The ribonuclease P protein component from Bacteria poses a mixed chemical problem: at this site, a small hydrophobic patch lies among lysines and exposed backbone. A binder has to cover the patch while accommodating the positive charge around it. All structures and binding effects described here were computed, not measured.

Target sequence: MLPKAKRLNLSKDFKFVASGVKINTHNFKVMYKFKGEEEPLVGVAISKQNFKKAVDRNRAKRLCFEVLKKIYPSLKRGLNLVIMPRAQILQGSTDDLSLELGKINDIHKTD

Starting minibinder: NEEDVEELLELMEAVKDISEEEMDDEEEEEYIIELFLWIVELFEEVMDSLSEETKKNLKKNLKKFISYFMQLFSGSNSKDKIKLQKEFKKFMKQ

Structure prediction before any mutation:
Amino acid sequence: MLPKAKRLNLSKDFKFVASGVKINTHNFKVMYKFKGEEEPLVGVAISKQNFKKAVDRNRAKRLCFEVLKKIYPSLKRGLNLVIMPRAQILQGSTDDLSLELGKINDIHKTD
Amino acid sequence: NEEDVEELLELMEAVKDISEEEMDDEEEEEYIIELFLWIVELFEEVMDSLSEETKKNLKKNLKKFISYFMQLFSGSNSKDKIKLQKEFKKFMKQ
């Protein structure tokens, strides 16, 4: 759904992002760090501890990328962002999850 | 402290999941090994400030992580795999 050009390569980039700011929200563990002024890059890390069935991990990953696609136009340039969903996101809506991430002022452009 | 332990365990689980998803590419293999070694380094840094009970639990998790990772790389001949085996033997002597 979100183009590969807008996605982090987690094997290369996870350590960098994980050394940045960490925020816990109701449905996510969020990590981000700024680098340069390039287009934002986003990624999703799924924990088997939270999603024991493969079908649920695939659903969670898809839902997370739908949420990221929705908020992407508002993200600041240079942002490297990883979200880690909690199990309850499978019960949530894209709109509510997007509003939750929208409250993280430091990652969004000001109008 | 305990916040550092929780963060470390979360990072460890994320690295395991990244490794499983990315393992099939030789270029990604080298980055995955770097992530593994970074987690081992973080374990060592956290250990000095912990109670004996917490150290024991953390060492148990580290041994599971190392065993998992060595199994994941069982078919690889990478130079970095040899470095991993050396670090594992060093840890097990303690």
């Amino acid at each position: 759904m979100l183009p590969k050009a807008k996605r982090l390569n987690l094997s290369k980039d996870f350590k960098f992002v994980a050394s940045g700011v960490k925020i816990n929200t109701h449905n996510f563990k969020v990590m981000y760090k700024f680098k340069g002024e390039e287009e934002p890059l986003v990624g999703v890390a799924i924990s088997k501890q939270n999603f024991k069935k493969a079908v649920d991990r695939n659903r969670a990953k898809r839902l997370c990328f739908e949420v990221l696609k929705k908020i992407y136009p508002s993200l600041k340039r240079g942002l490297n962002l990883v979200i880690m969903p909690r199990a309850q996101i499978l019960q949530g809506s894209t709109d509510d999850l997007s509003l939750e991430l929208g409250k993280i002022n430091d990652i969004h452009k000001t109008d | 402290n305990e916040e550092d332990v929780e963060e470390l365990l979360e990072l460890m689980e994320a690295v395991k999941d990244i490794s499983e998803e990315e393992m099939d590419d030789e270029e990604e293999e080298e980055y995955i090994i770097e992530l593994f070694l970074w987690i081992v380094e973080l374990f060592e840094e956290v250990m000095d400030s912990l109670s004996e009970e917490t150290k024991k639990n953390l060492k148990k998790n580290l041994k599971k992580f190392i065993s998992y990772f060595m199994q994941l790389f069982s078919g690889s001949n990478s130079k970095d795999k040899i470095k991993l085996q050396k670090e594992f033997k060093k840890f097990m002597k303690q």

In the starting model, binder L11, A14, V15, I18 and W38 gathered around target F14. Binder E7, E10, E20, E21 and E27 paired with target K22, K29, K48, K61 and K12, respectively. Substitutions always refer to the binder, and each candidate was compared with the template, the best design up to then.

## Candidate 1

E13->D with A14->N, both in helix 1, was predicted to bind much more weakly. No reliable pose emerged. Binder E13 had only grazed target S47 and Q49, whereas A14 lay against target F14, where a larger, polar amide may have fitted poorly.

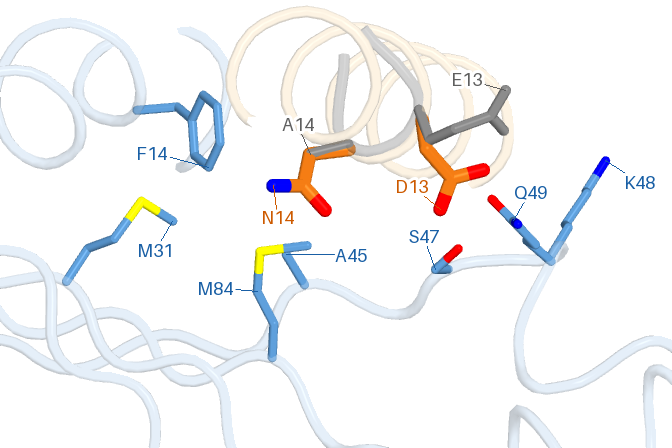
E13->D and A14->N overlaid on the earlier pose near target F14, S47 and Q49, with old side chains gray, new ones orange and target residues blue. The close-ups each come from a single predicted structure, whose polar contacts are dashed; only those that persist from model to model count as bonds in the text.

## Candidate 2

L11->M and E22->K were predicted to impair binding severely. Binder L11 had touched target F14, and loop residue E22 target S11, but the variant could not be placed confidently. Reversing a charge beside so basic a surface was a plausible cause.

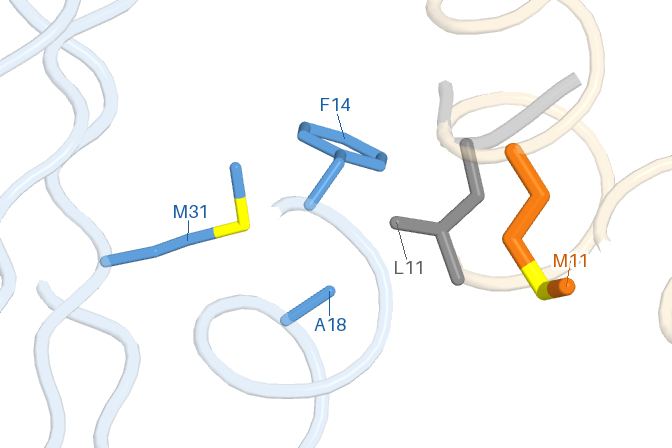
L11->M overlaid on the earlier pose near target F14, A18 and M31.

## Candidate 3

With E13->D and Y31->G, the design was predicted to bind more tightly, and it became the template. The shorter D13 hydrogen-bonded to target S47, while G31 in helix 2 gave up most of the tyrosine's contact with target S11 and K12. Binder D17 traded its bond to the target K48 backbone for a salt bridge with target K61, and binder E22 reached the target L10 backbone. Removing the ring may have let the binder settle differently.

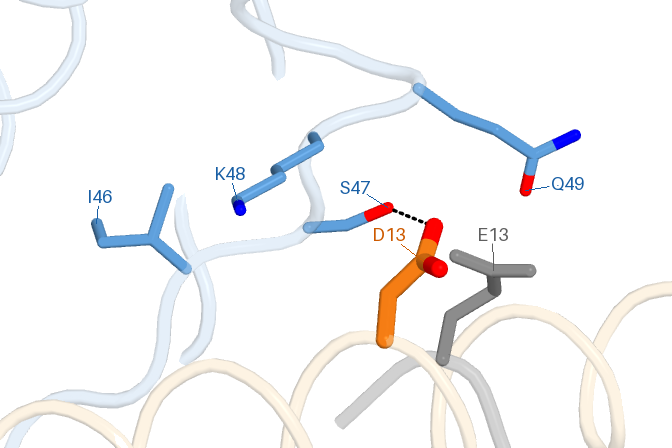
E13->D beside target S47, K48 and Q49.

## Candidate 4

The combination of E7->F, E10->P and E22->P was expected to hurt badly, and gave no dependable pose. It removed the carboxylates that bound target K29 (from binder E7) and the backbone of target L10 and S11 (from binder E22). Proline probably also disturbed helix 1.

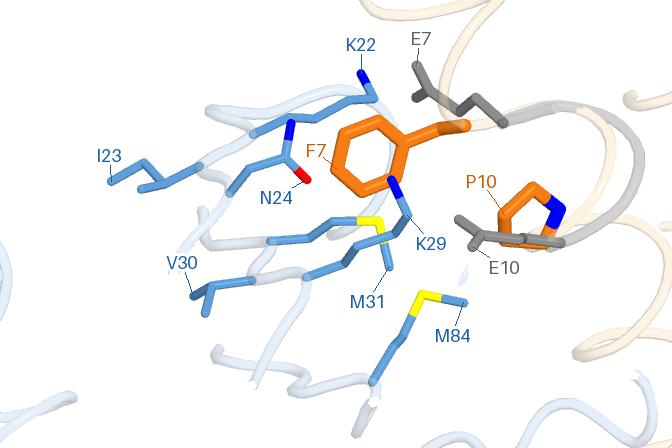
E7->F and E10->P near target K22, K29 and M84.

## Candidate 5

L11->Y with D17->S left predicted binding about the same, so the template stayed. Binder Y11 still rested on target F14, but S17 lost the bridge to target K61 and hardly reached target I46. A gain and a loss may have cancelled.

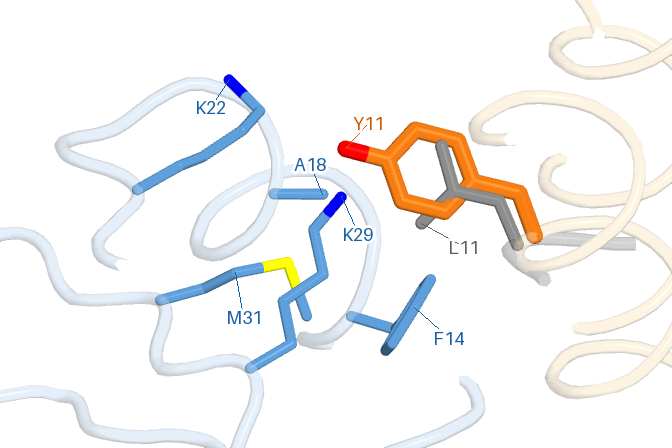
L11->Y near target F14, A18 and M31.

## Candidate 6

Two helix 2 substitutions, E28->K and E34->Q, were predicted to weaken binding. Binder K28 only brushed target S11, against which the glutamate had packed, and Q34 lost a marginal contact with target K15. Binder E27 also lost its bridge to target K12. Reduced negative charge likely suited this basic stretch poorly.

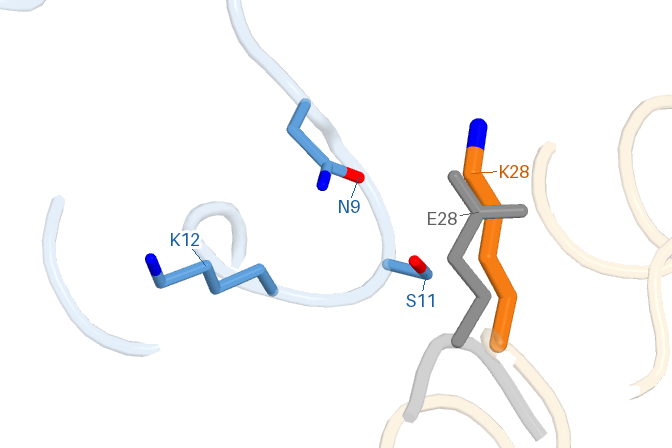
E28->K beside target N9, S11 and K12.

## Candidate 7

The candidate carrying E7->K, E28->Q and E34->D was predicted to bind worse. Binder Q28 hydrogen-bonded to target S11, but K7 abandoned target K22 and K29, presumably through repulsion. Binder D34 made no lasting contact, and E22 lost its backbone hydrogen bonds.

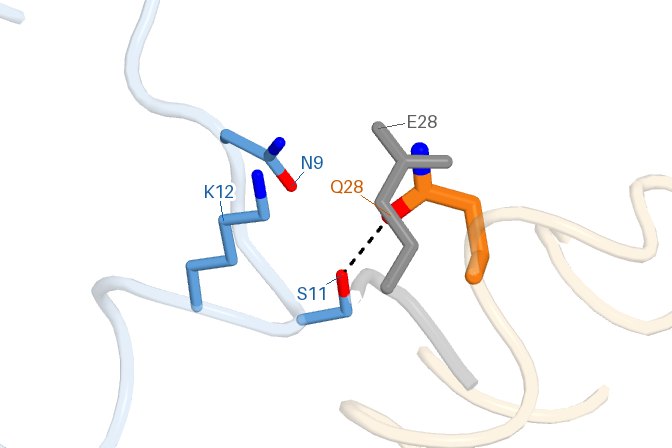
E28->Q beside target N9, S11 and K12.

## Candidate 8

E10->W and E22->W were predicted to impair binding. Binder W10 packed against target K29 and M84, which the glutamate had scarcely reached, but W22 no longer engaged the target L10 and S11 backbone. An indole cannot accept hydrogen bonds as a carboxylate does, which may explain the net loss.

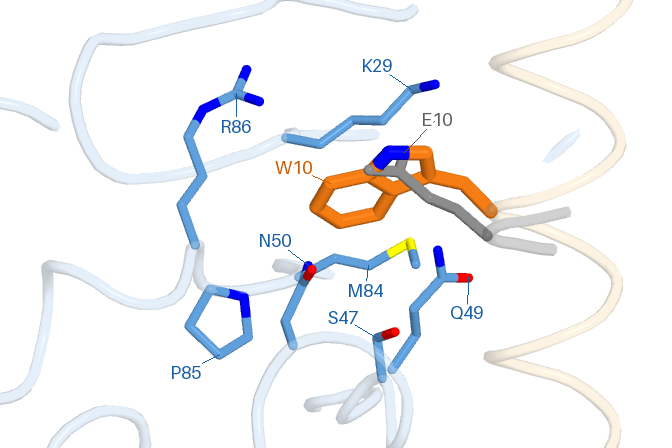
E10->W near target K29 and M84.

## Candidate 9

Together, L11->W, E20->R and E28->D were expected to hurt. Binder W11 shifted from target F14 to target A18, K22 and M31, and binder A14 and V15 lost F14 too. Binder R20 replaced a salt bridge with like charge near target K48 and R57. These costs apparently outweighed binder D28's new bonds to target N9, S11 and K12.

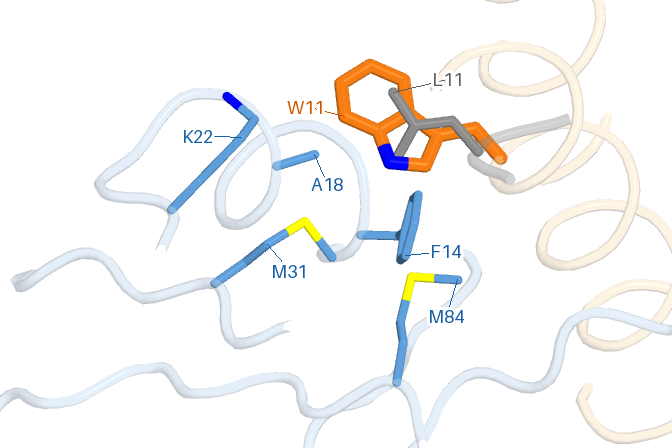
L11->W among target F14, A18, K22 and M31.

## Candidate 10

A design with E28->K and L35->I was predicted to bind far worse, with no trustworthy pose. Binder E28 had touched target S11, and L35 target S11, F14 and K15. The lysine had already appeared in a milder loss, so isoleucine's branching near the backbone may have done further damage.

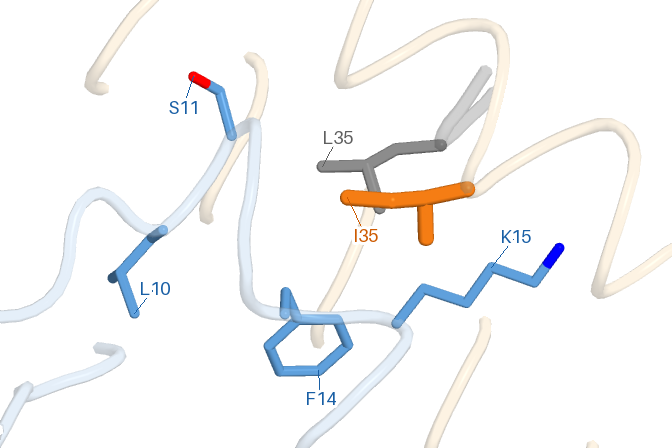
L35->I near target S11, F14 and K15.

## Candidate 11

D13->V plus I32->T was predicted to weaken binding greatly. Valine could not keep the hydrogen bond to target S47, and the smaller threonine in helix 2 drew away from target S11. Binder D17 switched from target K61 to S47, and binder E22 lost its backbone bonds, suggesting a wider rearrangement.

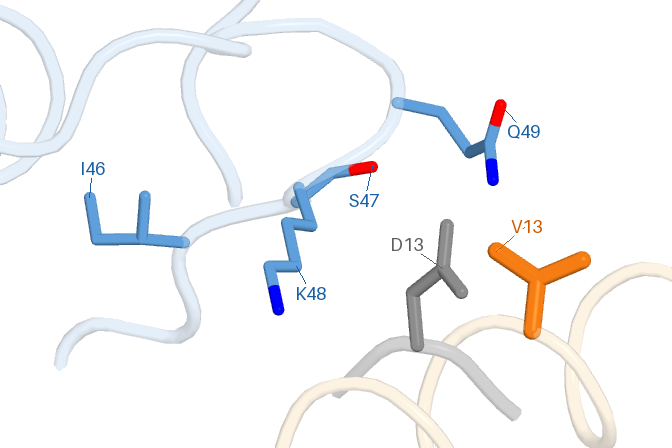
D13->V beside target S47 and Q49.

## Candidate 12

Pairing L11->Y with F43->Y was predicted to improve binding, and both were carried forward. Binder Y11 kept target F14 and extended to target A18 and M31, while position 43 in helix 2 had no steady target contact before or after. Broader coverage of the patch probably helped, this time with binder D17 intact, though an indirect effect of Y43 could not be excluded.

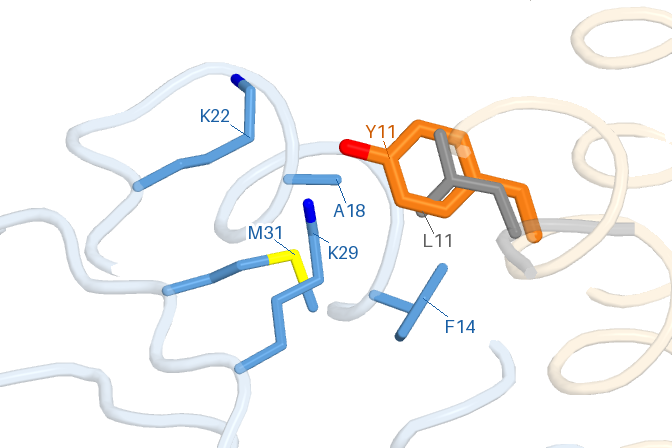
L11->Y against target F14, A18 and M31.

## Candidate 13

After E7->N, N61->R and Y68->F, the design was predicted to bind better and became the template. Binder N7 stayed against target K22 and exchanged a salt bridge with target K29 for a hydrogen bond. In helix 3, R61 just reached target Q49, and F68 remained off the interface. Binder D17 gained a bond to the target I46 backbone, but no single substitution could be credited.

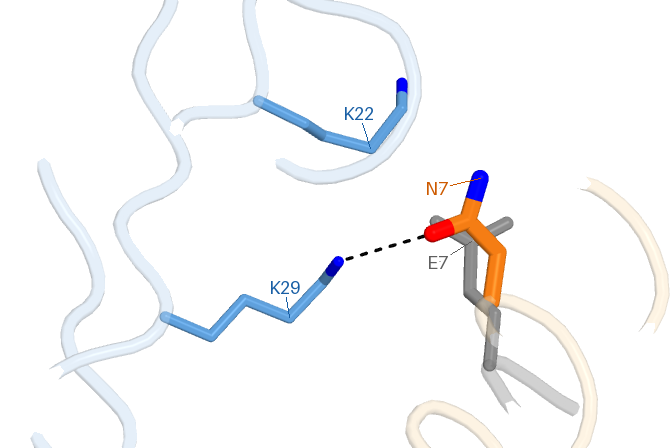
E7->N beside target K22 and K29.

## Candidate 14

Much weaker binding was predicted for D13->N with E21->W. Binder N13 bonded to target Q49 instead of S47. Binder W21 lay against target I46, R57 and K61, but both binder salt bridges to that lysine, from E21 and D17, disappeared. Packing seemed a poor substitute for charge pairing here.

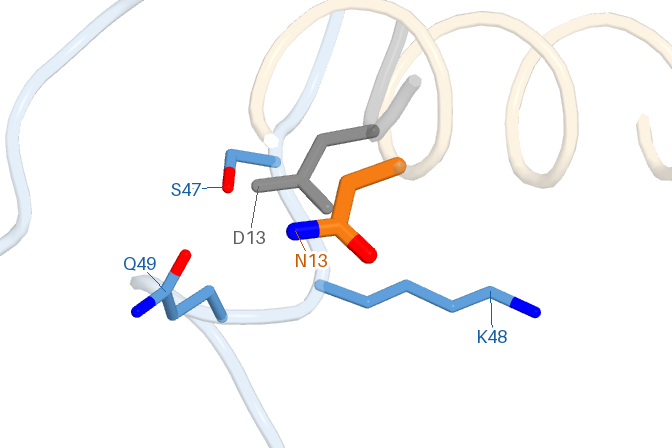
D13->N near target S47 and Q49.

## Candidate 15

E10->Y and W38->H were expected to hurt severely, and the pose became uncertain. Binder E10 had paired with target K29, and W38 in helix 2 had covered target F14, K15 and A18. A smaller, more polar histidine would likely cover that surface less well.

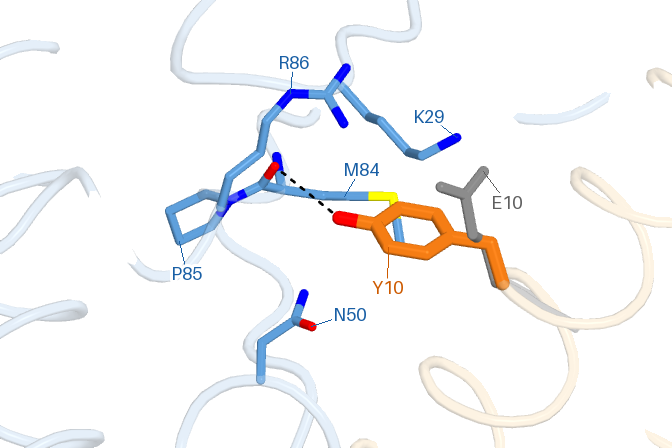
E10->Y near target K29 and M84.

## Candidate 16

E10->D with S19->A was predicted to bind more tightly, and both were kept. Binder D10 preserved the bridge to target K29, position 19 stayed clear of the target, and binder Y11 gained contact with target K22. These small shifts did not clearly explain the gain, although alanine may have stabilized helix 1.

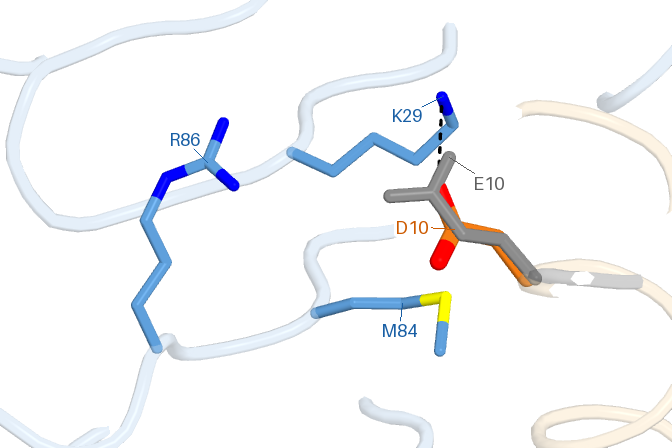
E10->D beside target K29 and M84.

## What the target wants

Candidate 16 was the best overall, with a confidently modelled interface and far better predicted binding than the start. It carried E7->N, E10->D, L11->Y, E13->D, S19->A, Y31->G, F43->Y, N61->R and Y68->F.

Final sequence: NEEDVENLLDYMDAVKDIAEEEMDDEEEEEGIIELFLWIVELYEEVMDSLSEETKKNLKKRLKKFISFFMQLFSGSNSKDKIKLQKEFKKFMKQ

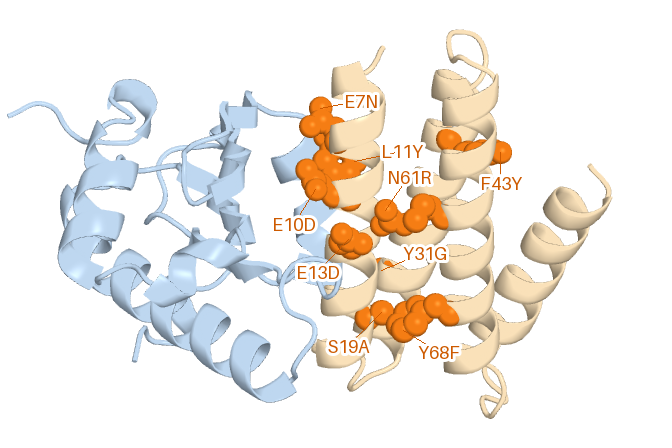
The final complex, with the target pale blue, the binder pale orange and side chains that differ from the start as orange spheres.

The predictions favored a largely hydrophobic centre around target F14, built from binder Y11, a small A14, V15, I18, L35 and W38. Around it they favored acids: binder D10 for target K29, D13 for target S47, D17 for target K61 and the I46 backbone, E20 for target K48, E22 for the target L10 and S11 backbone, and E27 for target K12. A neutral amide served at binder position 7, and glycine at 31.

Because substitutions came in groups, the warnings apply to combinations. The predictions disfavored designs that put positive charge at binder positions 7, 20, 22 or 28, aromatic rings in place of the surrounding acids, or proline in helix 1, and those that gave up D13 or altered A14, L35 or W38.